The target is a PadR family transcriptional regulator from an unclassified Deinococcus, possibly just one domain of the protein. The binder is an antibody Fv, made of VH and VL.

Target sequence: MRPTNNILKVLAILSRTPDANHYPLQLSKEAKVNIGTVYALLDRLEQGKYVSSALEDIDPKQAGRPQRRYYHISKEGRAYLNEHVGELRQMFSEVAYA

Starting design: VH: EVKLQESGPGLVAPSQSLSITCTVSGFSLTSYAVNWVRQPPGKGLEWLGMIGSSGGTAYNSALKSRLSISKDNSKSQVFLKMNSLQTDDTARYYCARIFSFFGEDSRDYWGQGTSVTVSS VL: DIELTQSPASLAVSLGQRATISCRASKSIIFSGLDLLFWYQQKPGQPPKLLIYLIDFHASGVPDRFWGSGSGTDFTLNIHPVEEEDAATYYCQHFYDGRFTFGAGTKLEIK

Folding the sequences together gives this model.
């Protein structure tokens, strides 16, 4: 999967709190990425196995709202993020031949 | 807490050499690059050079012949030397650790700078 | 070598309006699919402060009213709404292979 800034923004938020349930609207606010884009990115990331999702364990009628889908970063997602962050960090902290 | 602090001579005569020391704390010089940037009064930022975590250096090509950057990892010190100073080298000189990627705290760290005046 | 050309050199903007600052690179600054373009803010008497990295990532503590955009060789920093504390000089900067280049800066004044 080719990296884009929006993919890296979403994965970084997920990776920061990997045990927390992350919701698309919350990710949109934190990443400062349009909600429609966040939905599209999460779908692509899930298809690539970089994230996993589940529905909330609630009764919609009792809660007065629909069940929300939440997301967690996978091992593959953490590896993908670390690969790209590692490349950038190495470039910025080391000097290639002059 | 990450800190950088410059220490320099203040006043230097033309044709002399400048030596500035950047003392760092809160991080290891073996893990991060340090950059030198200067700013003449009322003017913009000019990158001078950097020293990487492994000790490799890069310099502003227009100034390369006059610059030398080195470090002592054990003392947490980075050194800037510039030769053949002229009055247009008058500036505030900064050292900085410019990147902290994708963490909870994605900010750069700059010293307060040290003022250097080149005057007779 | 990459040159960064900022425009305008200065601008004055009323409180609450939008400020737009342009940065043009002399050639593409892409590494590994990412544009290595950064924005700094410098208030009088202070060292520079990283504002935006990799075109549109916010550095820690940067308000949402600052946002970057662009690709290829043309990049912008936007401030909306402009606040009094935004009076500063803004620099674009690129980084490649241990080398940094700053633009000449854009001074923002509040009318």
């Amino acid at each position: 999967m080719r990296p884009t800034n929006n993919i890296l923004k979403v994965l970084a938020i997920l990776s920061r709190t990997p045990d927390a349930n992350h919701y698309p609207l919350q990710l949109s606010k934190e990443a400062k990425v349009n909600i429609g884009t966040v939905y599209a990115l999460l779908d692509r990331l899930e298809q690539g196995k970089y994230v996993s999702s589940a529905l909330e364990d609630i009764d919609p009628k009792q809660a007065g709202r629909p069940q929300r889908r939440y997301y967690h970063i996978s091992k593959e997602g953490r590896a993908y993020l670390n690969e790209h962050v590692g490349e950038l960090r190495q470039m910025f902290s080391e000097v290639a031949y002059a | 807490e990450v800190k950088l602090q410059e220490s320099g001579p203040g006043l230097v005569a033309p044709s002399q050499s400048l030596s500035i020391t950047c003392t760092v704390s809160g991080f290891s010089l073996t893990s991060y690059a340090v950059n030198w940037v200067r700013q003449p009064p009322g003017k913009g930022l000019e990158w001078l050079g950097m020293i990487g975590s492994s000790g490799g250096t890069a310099y502003n090509s227009a100034l390369k012949s006059r610059l030398s950057i080195s470090k002592d990892n054990s003392k947490s010190q980075v050194f800037l030397k510039m030769n053949s100073l002229q009055t247009d080298d008058t500036a505030r000189y900064y050292c900085a650790r410019i990147f902290s990627f994708f963490g909870e705290d994605s900010r750069d760290y700059w010293g307060q700078g040290t003022s250097v005046t080149v005057s007779s | 070598d990459i040159e960064l050309t900022q425009s305008p050199a200065s601008l004055a903007v009323s409180l609450g309006q939008r400020a737009t600052i342009s940065c043009r690179a002399s050639k593409s600054i892409i590494f590994s699919g990412l544009d290595l373009l950064f924005w700094y803010q410098q208030k009088p008497g202070q060292p520079p402060k990283l504002l935006i990295y990799l075109i549109d990532f916010h550095a820690s503590g940067v308000p949402d009213r600052f946002w970057g955009s662009g690709s290829g060789t043309d990049f912008t920093l936007n401030i909306h709404p402009v606040e009094e504390e935004d009076a500063a000089t803004y620099y674009c900067q690129h980084f490649y292979d241990g080398r940094f280049t700053f633009g000449a800066g854009t001074k923002l004044e509040i009318k």

The site combines the target's N-terminal region, including N5, L8 and K9, with the helical stretch from V85 to S93, the tail beyond it and a loop residue, K32. Numbering runs sequentially along each chain and follows no antibody scheme. Binder residues are marked VH or VL, and unmarked residues are the target's. Nothing here is measured: the structures and all effects on binding are a model's predictions.

## Variant 1

Problem: What does VH S53I + VH F101V + VH G103A + VL L34I do to the starting design?

Solution: Predicted affinity is essentially unchanged, so the starting design stays. VH I53 adds packing on S93 and E94, and the smaller VH V101 still reaches L88 and F92. VL I34 keeps L8 but lets go of L88. Gains and losses may cancel.

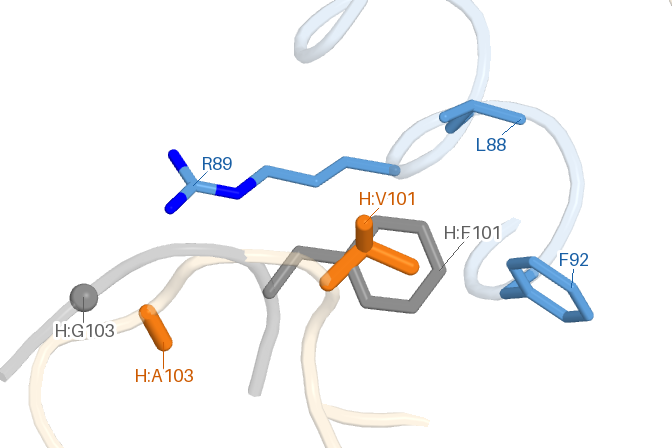
VH F101V + VH G103A near L88, R89 and F92, with old side chains gray, new ones orange and target residues blue. Dashes in these pictures mark polar contacts in a single prediction; the text goes by what most predictions agree on, which may be fewer bonds.

## Variant 2

Problem: How does the starting design respond to VH S53I + VH F99I + VL G33H?

Solution: Predicted affinity increases, and these edits are kept. VH I53 trades serine's side-chain hydrogen bond for packing on S93 and E94, while preserving the backbone bond to S93. VL G33 only grazed P3, whereas histidine lies against R2 and P3 and hydrogen-bonds to R2. VH I99 makes no lasting contact, so the added surface at the other positions is the likelier cause.

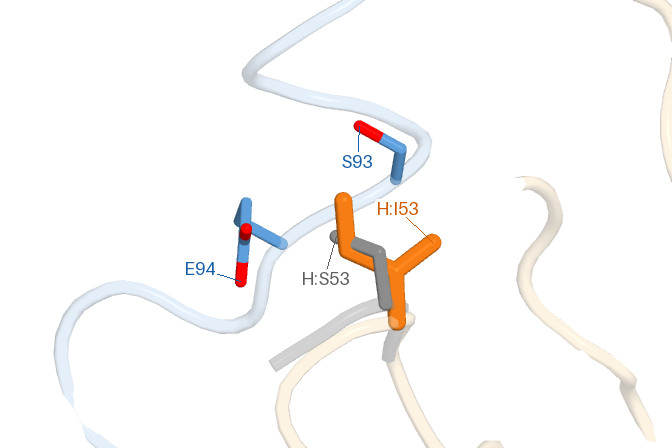
VH S53I beside S93 and E94.

## Variant 3

Problem: What follows from adding VH G103A + VL S32K?

Solution: This pair increases predicted affinity and is carried forward. In CDR-L1, serine's hydrogen bond to E87 gives way to a salt bridge, with lysine's long chain also resting on the glutamate. Charge pairing plausibly helps, though VH A103, which only brushes R16 and R89, may contribute.

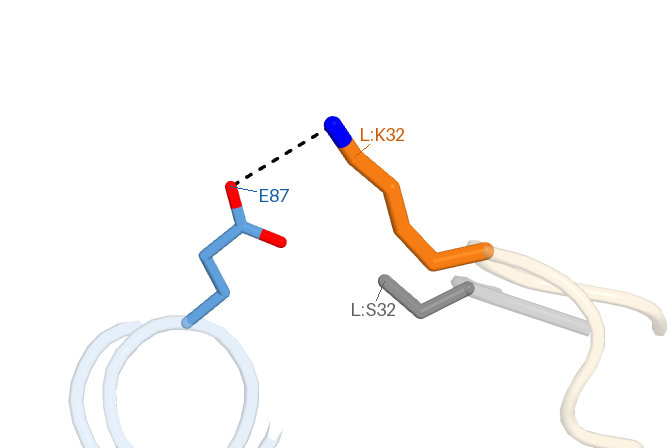
VL S32K with E87.

## Variant 4

Problem: How does VH I98V + VH S100R + VH F102L, all in CDR-H3, fare?

Solution: The variant becomes the best design so far, as predicted affinity increases. VH V98 still meets F92. VH L102 keeps A12 and V85, loses L8 and shifts its backbone hydrogen bond from R16 to R89. VH R100 brings a positive charge near R89, normally a liability, so the contacts do not readily explain the gain.

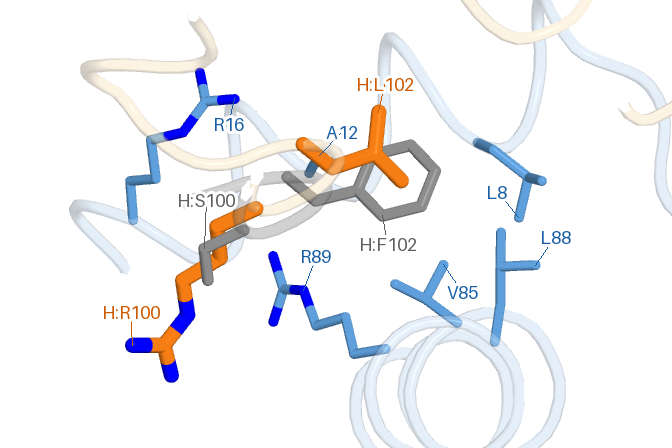
VH F102L + VH S100R among L8, A12, R16, V85, L88 and R89.

## Variant 5

Problem: What is the effect of VH T57A + VH V98N?

Solution: Predicted affinity holds about level, and the pair is set aside. VH N98 replaces packing on F92 with a hydrogen bond to its backbone, while VH position 57 stays marginal to V95. Losses elsewhere, including VH M50 on V95, may offset the new bond.

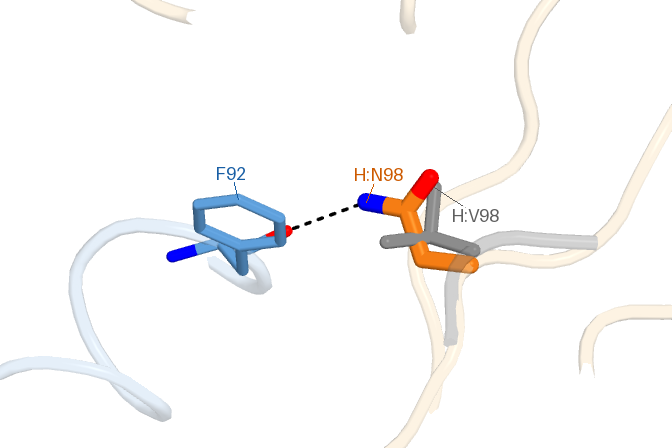
VH V98N next to F92.

## Variant 6

Problem: What happens with VL F31Y + VL D56S + VL F95Y?

Solution: Predicted affinity decreases, so the edits are dropped. Serine at VL 56 gives up aspartate's salt bridge to K9 and hydrogen bond to N5. VL Y31 retains M91 but loses E87 and L88, while VL Y95 still covers M91 and F92. Either the lost charge pair or the thinner packing could be responsible.

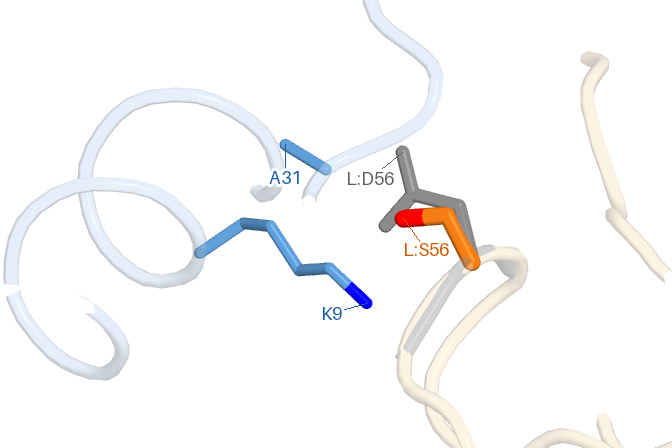
VL D56S near K9 and A31, with the old binder laid onto the new pose.

## Variant 7

Problem: Where does VH S54G + VH L102Q + VL F57E + VL R99H lead?

Solution: Predicted affinity decreases sharply, and the variant is discarded. No reliable bound arrangement emerges, so its contacts are unknown. Previously, VH S54 hydrogen-bonded to E94, VH L102 lay on A12 and V85, and VL F57 on N5 and K9. Making those hydrophobic side chains polar is a plausible cause.

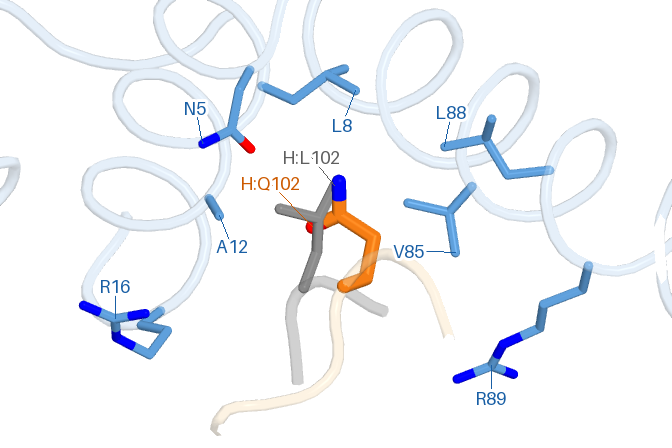
VH L102Q with N5, L8, A12, R16, V85, L88 and R89.

## Variant 8

Problem: How does VH T57I + VH F101W compare with the best design so far?

Solution: It decreases predicted affinity and is not kept. Tryptophan repeats phenylalanine's contacts with L88, R89 and F92, and VH I57 still only skims V95. Meanwhile VH V98 comes off F92, suggesting that the larger ring may disturb its neighbours.

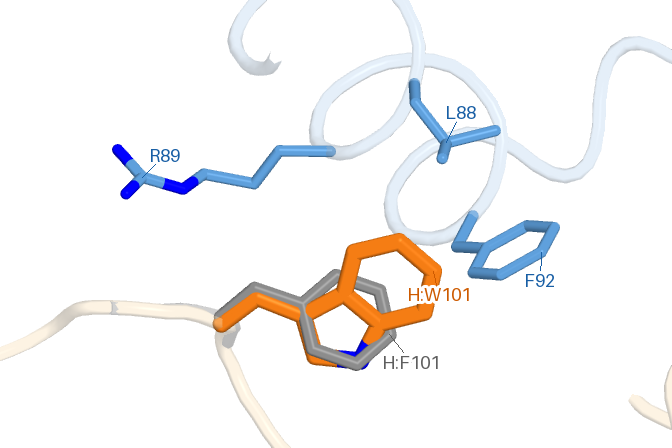
VH F101W against L88, R89 and F92.

## Variant 9

Problem: What comes of VH G56Q + VH F101Y + VL F57D?

Solution: A large decrease in predicted affinity leaves the best design so far in place. Yet VH Y101 adds packing on L8, V85 and R89 and a hydrogen bond to N5, and VL D57 pairs with K9. VH Q56 remains peripheral. Burying polar groups may cost more than their bonds repay, and VH L102 loses A12, but the contacts alone do not account for so steep a fall.

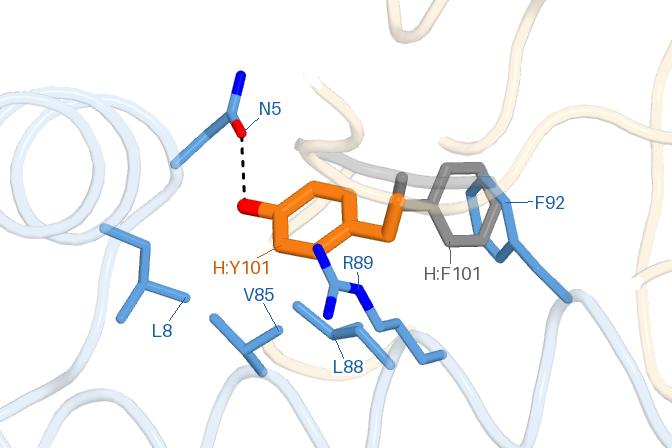
VH F101Y amid N5, L8, V85, L88, R89 and F92.

## Variant 10

Problem: What does VH I51D + VH V98W + VH L102E bring?

Solution: Predicted affinity decreases steeply, and none of the edits survives. VH E102 forms a salt bridge with R89 but abandons A12 and V85, a nonpolar patch that probably suits a charge poorly. VH W98 hardly reaches F92 despite its size, VH D51 makes no stable contact, and VH F101 loses its backbone bond to R89.

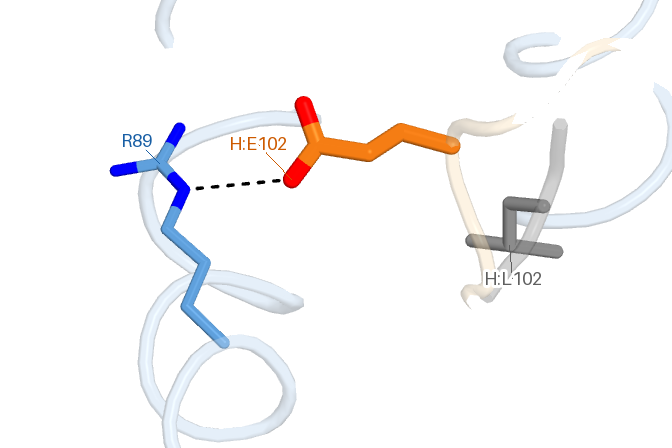
VH L102E and R89, with the old binder laid onto the new pose.

## Variant 11

Problem: What results from VH G52R + VH I53M + VL F31E + VL F100V?

Solution: The variant is passed over because predicted affinity decreases. VH R52 gains packing along F92 to E94, but VH M53 loses E94 and the backbone bond to S93. VL E31 leaves E87 and L88, and VL V100 falls short of F92. The lost aromatic cover and backbone pairing probably outweigh the gain.

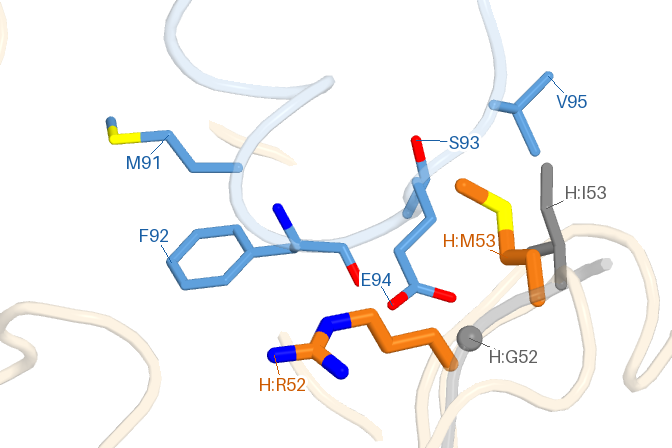
VH G52R + VH I53M along M91, F92, S93, E94 and V95.

## Variant 12

Problem: How does VL L34Y + VL L54W + VL F57H + VL R99N perform?

Solution: Predicted affinity decreases, and the edits are left behind. VL Y34 exchanges L8 for L88 and hydrogen-bonds to E87 and the H84 backbone, while VL W54 adds packing on N5 and L8. The other edits leave their contacts unchanged. However, VL K32 loses its salt bridge and VL F31 loses L88, so the larger rings may displace useful neighbours.

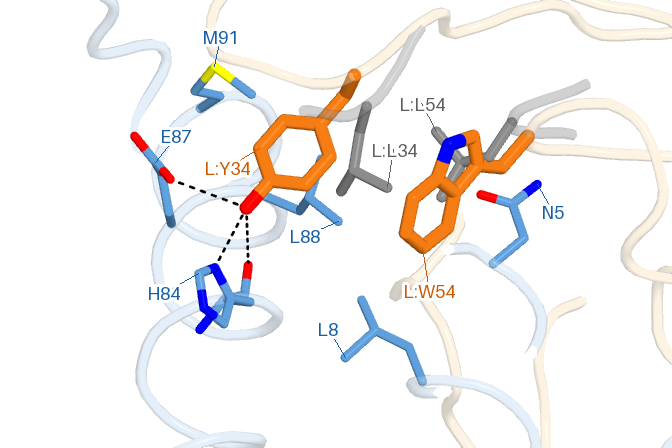
VL L34Y + VL L54W near N5, L8, H84, E87, L88 and M91.

## Variant 13

Problem: What happens when VH T57A + VH V98N + VL Y96L + VL G98N are combined?

Solution: Predicted affinity increases, and all are retained. The VH pair was neutral in variant 5, so the CDR-L3 pair makes the difference. VL L96 has no persistent contact, but VL N98 hydrogen-bonds to the E94 backbone and rests on V95, where glycine only grazed Y97. VH N98 now both bonds to and packs on F92. Asparagine's short amide seems well matched to exposed backbone.

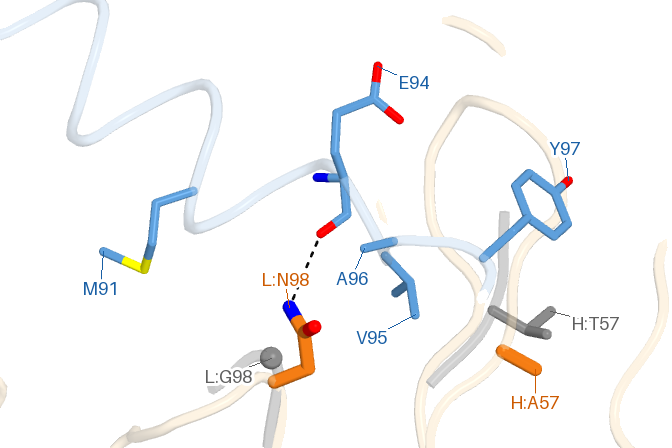
VL G98N + VH T57A around M91, E94, V95, A96 and Y97.

## Variant 14

Problem: What does VH S54R + VH R100S + VL F95L + VL N98E do?

Solution: These edits decrease predicted affinity and are rejected. VH R54 gains a salt bridge to E94 but loses the backbone bond to Y97. VL E98, lacking asparagine's side-chain donor, forfeits the E94 backbone bond and moves to M91 and A96. VH S100 ends the like-charge encounter with R89, along with the packing there, while VL L95 keeps M91 and F92. A weaker hold on the tail may be the cost.

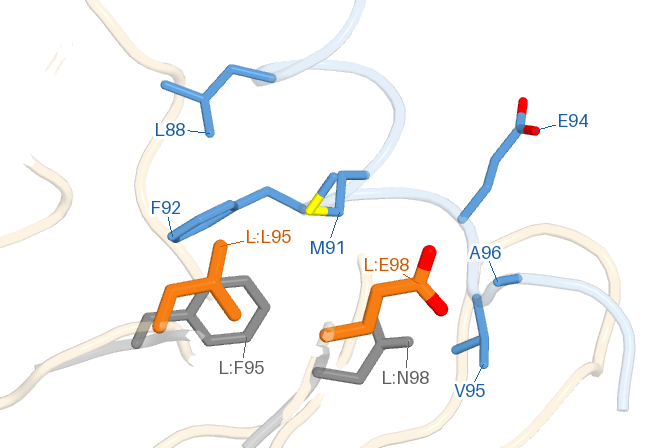
VL N98E + VL F95L near L88, M91, F92, E94, V95 and A96.

## Variant 15

Problem: How does the design respond to VH I53N + VH N98T + VL K32R?

Solution: With a decrease in predicted affinity, the variant goes no further. VL R32 restores the E87 salt bridge, which lysine had lost in the best design so far. But VH N53 gives up packing on E94, and VH T98 loses the bond to the F92 backbone and scarcely meets that residue. These losses appear to dominate.

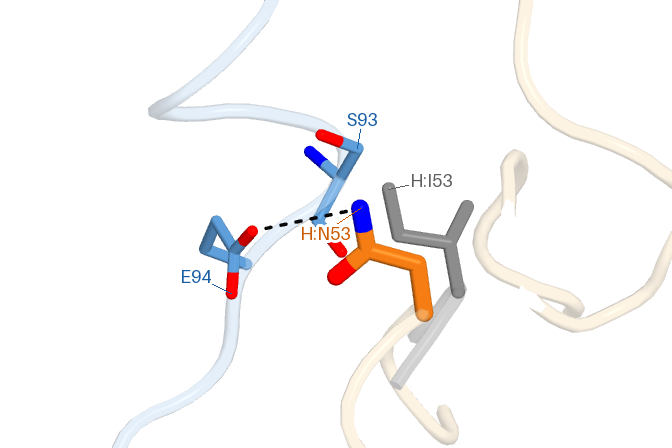
VH I53N facing S93 and E94.

## Variant 16

Problem: What is the outcome of VH G52H + VH N98F?

Solution: Predicted affinity decreases, so neither edit is adopted. VH H52 packs on S93, but VH F98 loses F92 altogether, and CDR-H2 contacts with E94, V95 and Y97 disappear. Together with variants 10 and 11, this suggests that both positions have little room for bulk.

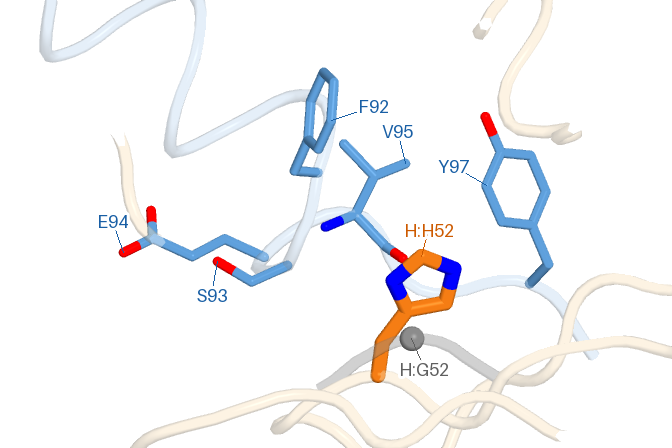
VH G52H beside F92, S93, E94, V95 and Y97.

## Variant 17

Problem: What follows from VH S31D + VL L34I + VL I55K + VL D97N?

Solution: Predicted affinity increases, and the edits are kept. VL I34 swaps L8 for T4 while holding L88, and the other edited residues have little or no contact. Elsewhere, packing appears between VH F101 and R89, VL F31 and E87, and VL D56 and N5, though VH G56 loses its Y97 bond. The benefit may be indirect, and no single edit can be credited.

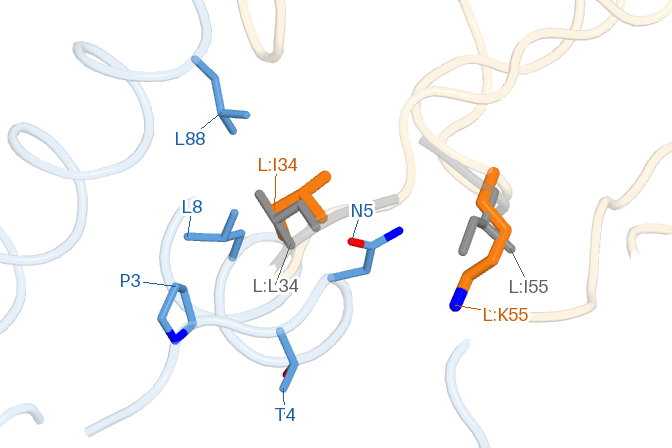
VL L34I + VL I55K near P3, T4, N5, L8 and L88.

## What the target wants

Variant 17 is the best overall, combining the edits of variants 2, 3, 4, 13 and 17. Its modelled interface is confident, and its predicted affinity is far above the starting design's.

Final design: VH: EVKLQESGPGLVAPSQSLSITCTVSGFSLTDYAVNWVRQPPGKGLEWLGMIGISGGAAYNSALKSRLSISKDNSKSQVFLKMNSLQTDDTARYYCARNIRFLAEDSRDYWGQGTSVTVSS VL: DIELTQSPASLAVSLGQRATISCRASKSIIFKHIDLLFWYQQKPGQPPKLLIYLKDFHASGVPDRFWGSGSGTDFTLNIHPVEEEDAATYYCQHFLNNRFTFGAGTKLEIK

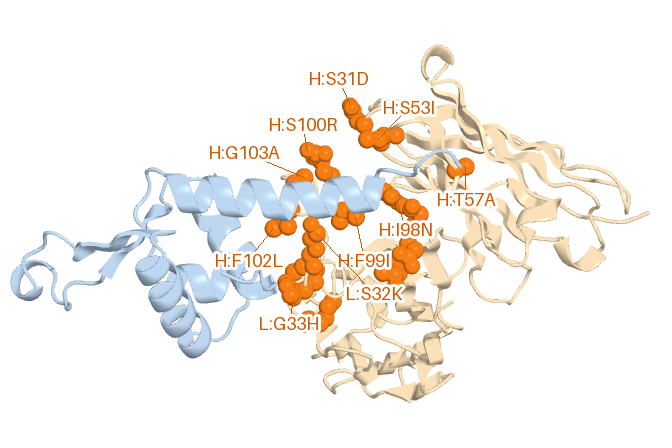
The final complex, with the target pale blue, the binder pale orange and side chains that differ from the start as orange spheres.

The predictions favor a hydrophobic core over L88, M91 and F92, supplied by phenylalanines at VH 101 and VL 31, 38, 95 and 100, with leucine at VH 102 on V85. Along the tail, they favor isoleucine at VH 53, serine at VH 54 and asparagines at VH 98 and VL 98, which combine packing with backbone hydrogen bonds. Around the rim, they favor VL K32 opposite E87, VL D56 opposite K9, VL D64 opposite the target's K32, VL H33 on R2 and P3, and VL F57 on N5 and K9.

They disfavor variants with bulk at VH 52 or VH 98, larger rings at VH 101, or polar replacements at VH 102, VL 31 or VL 57. Because edits come in groups, these preferences are inferences. The recurring lesson is that an extra salt bridge or hydrogen bond does not raise predicted affinity if the variant gives up too much of its existing fit.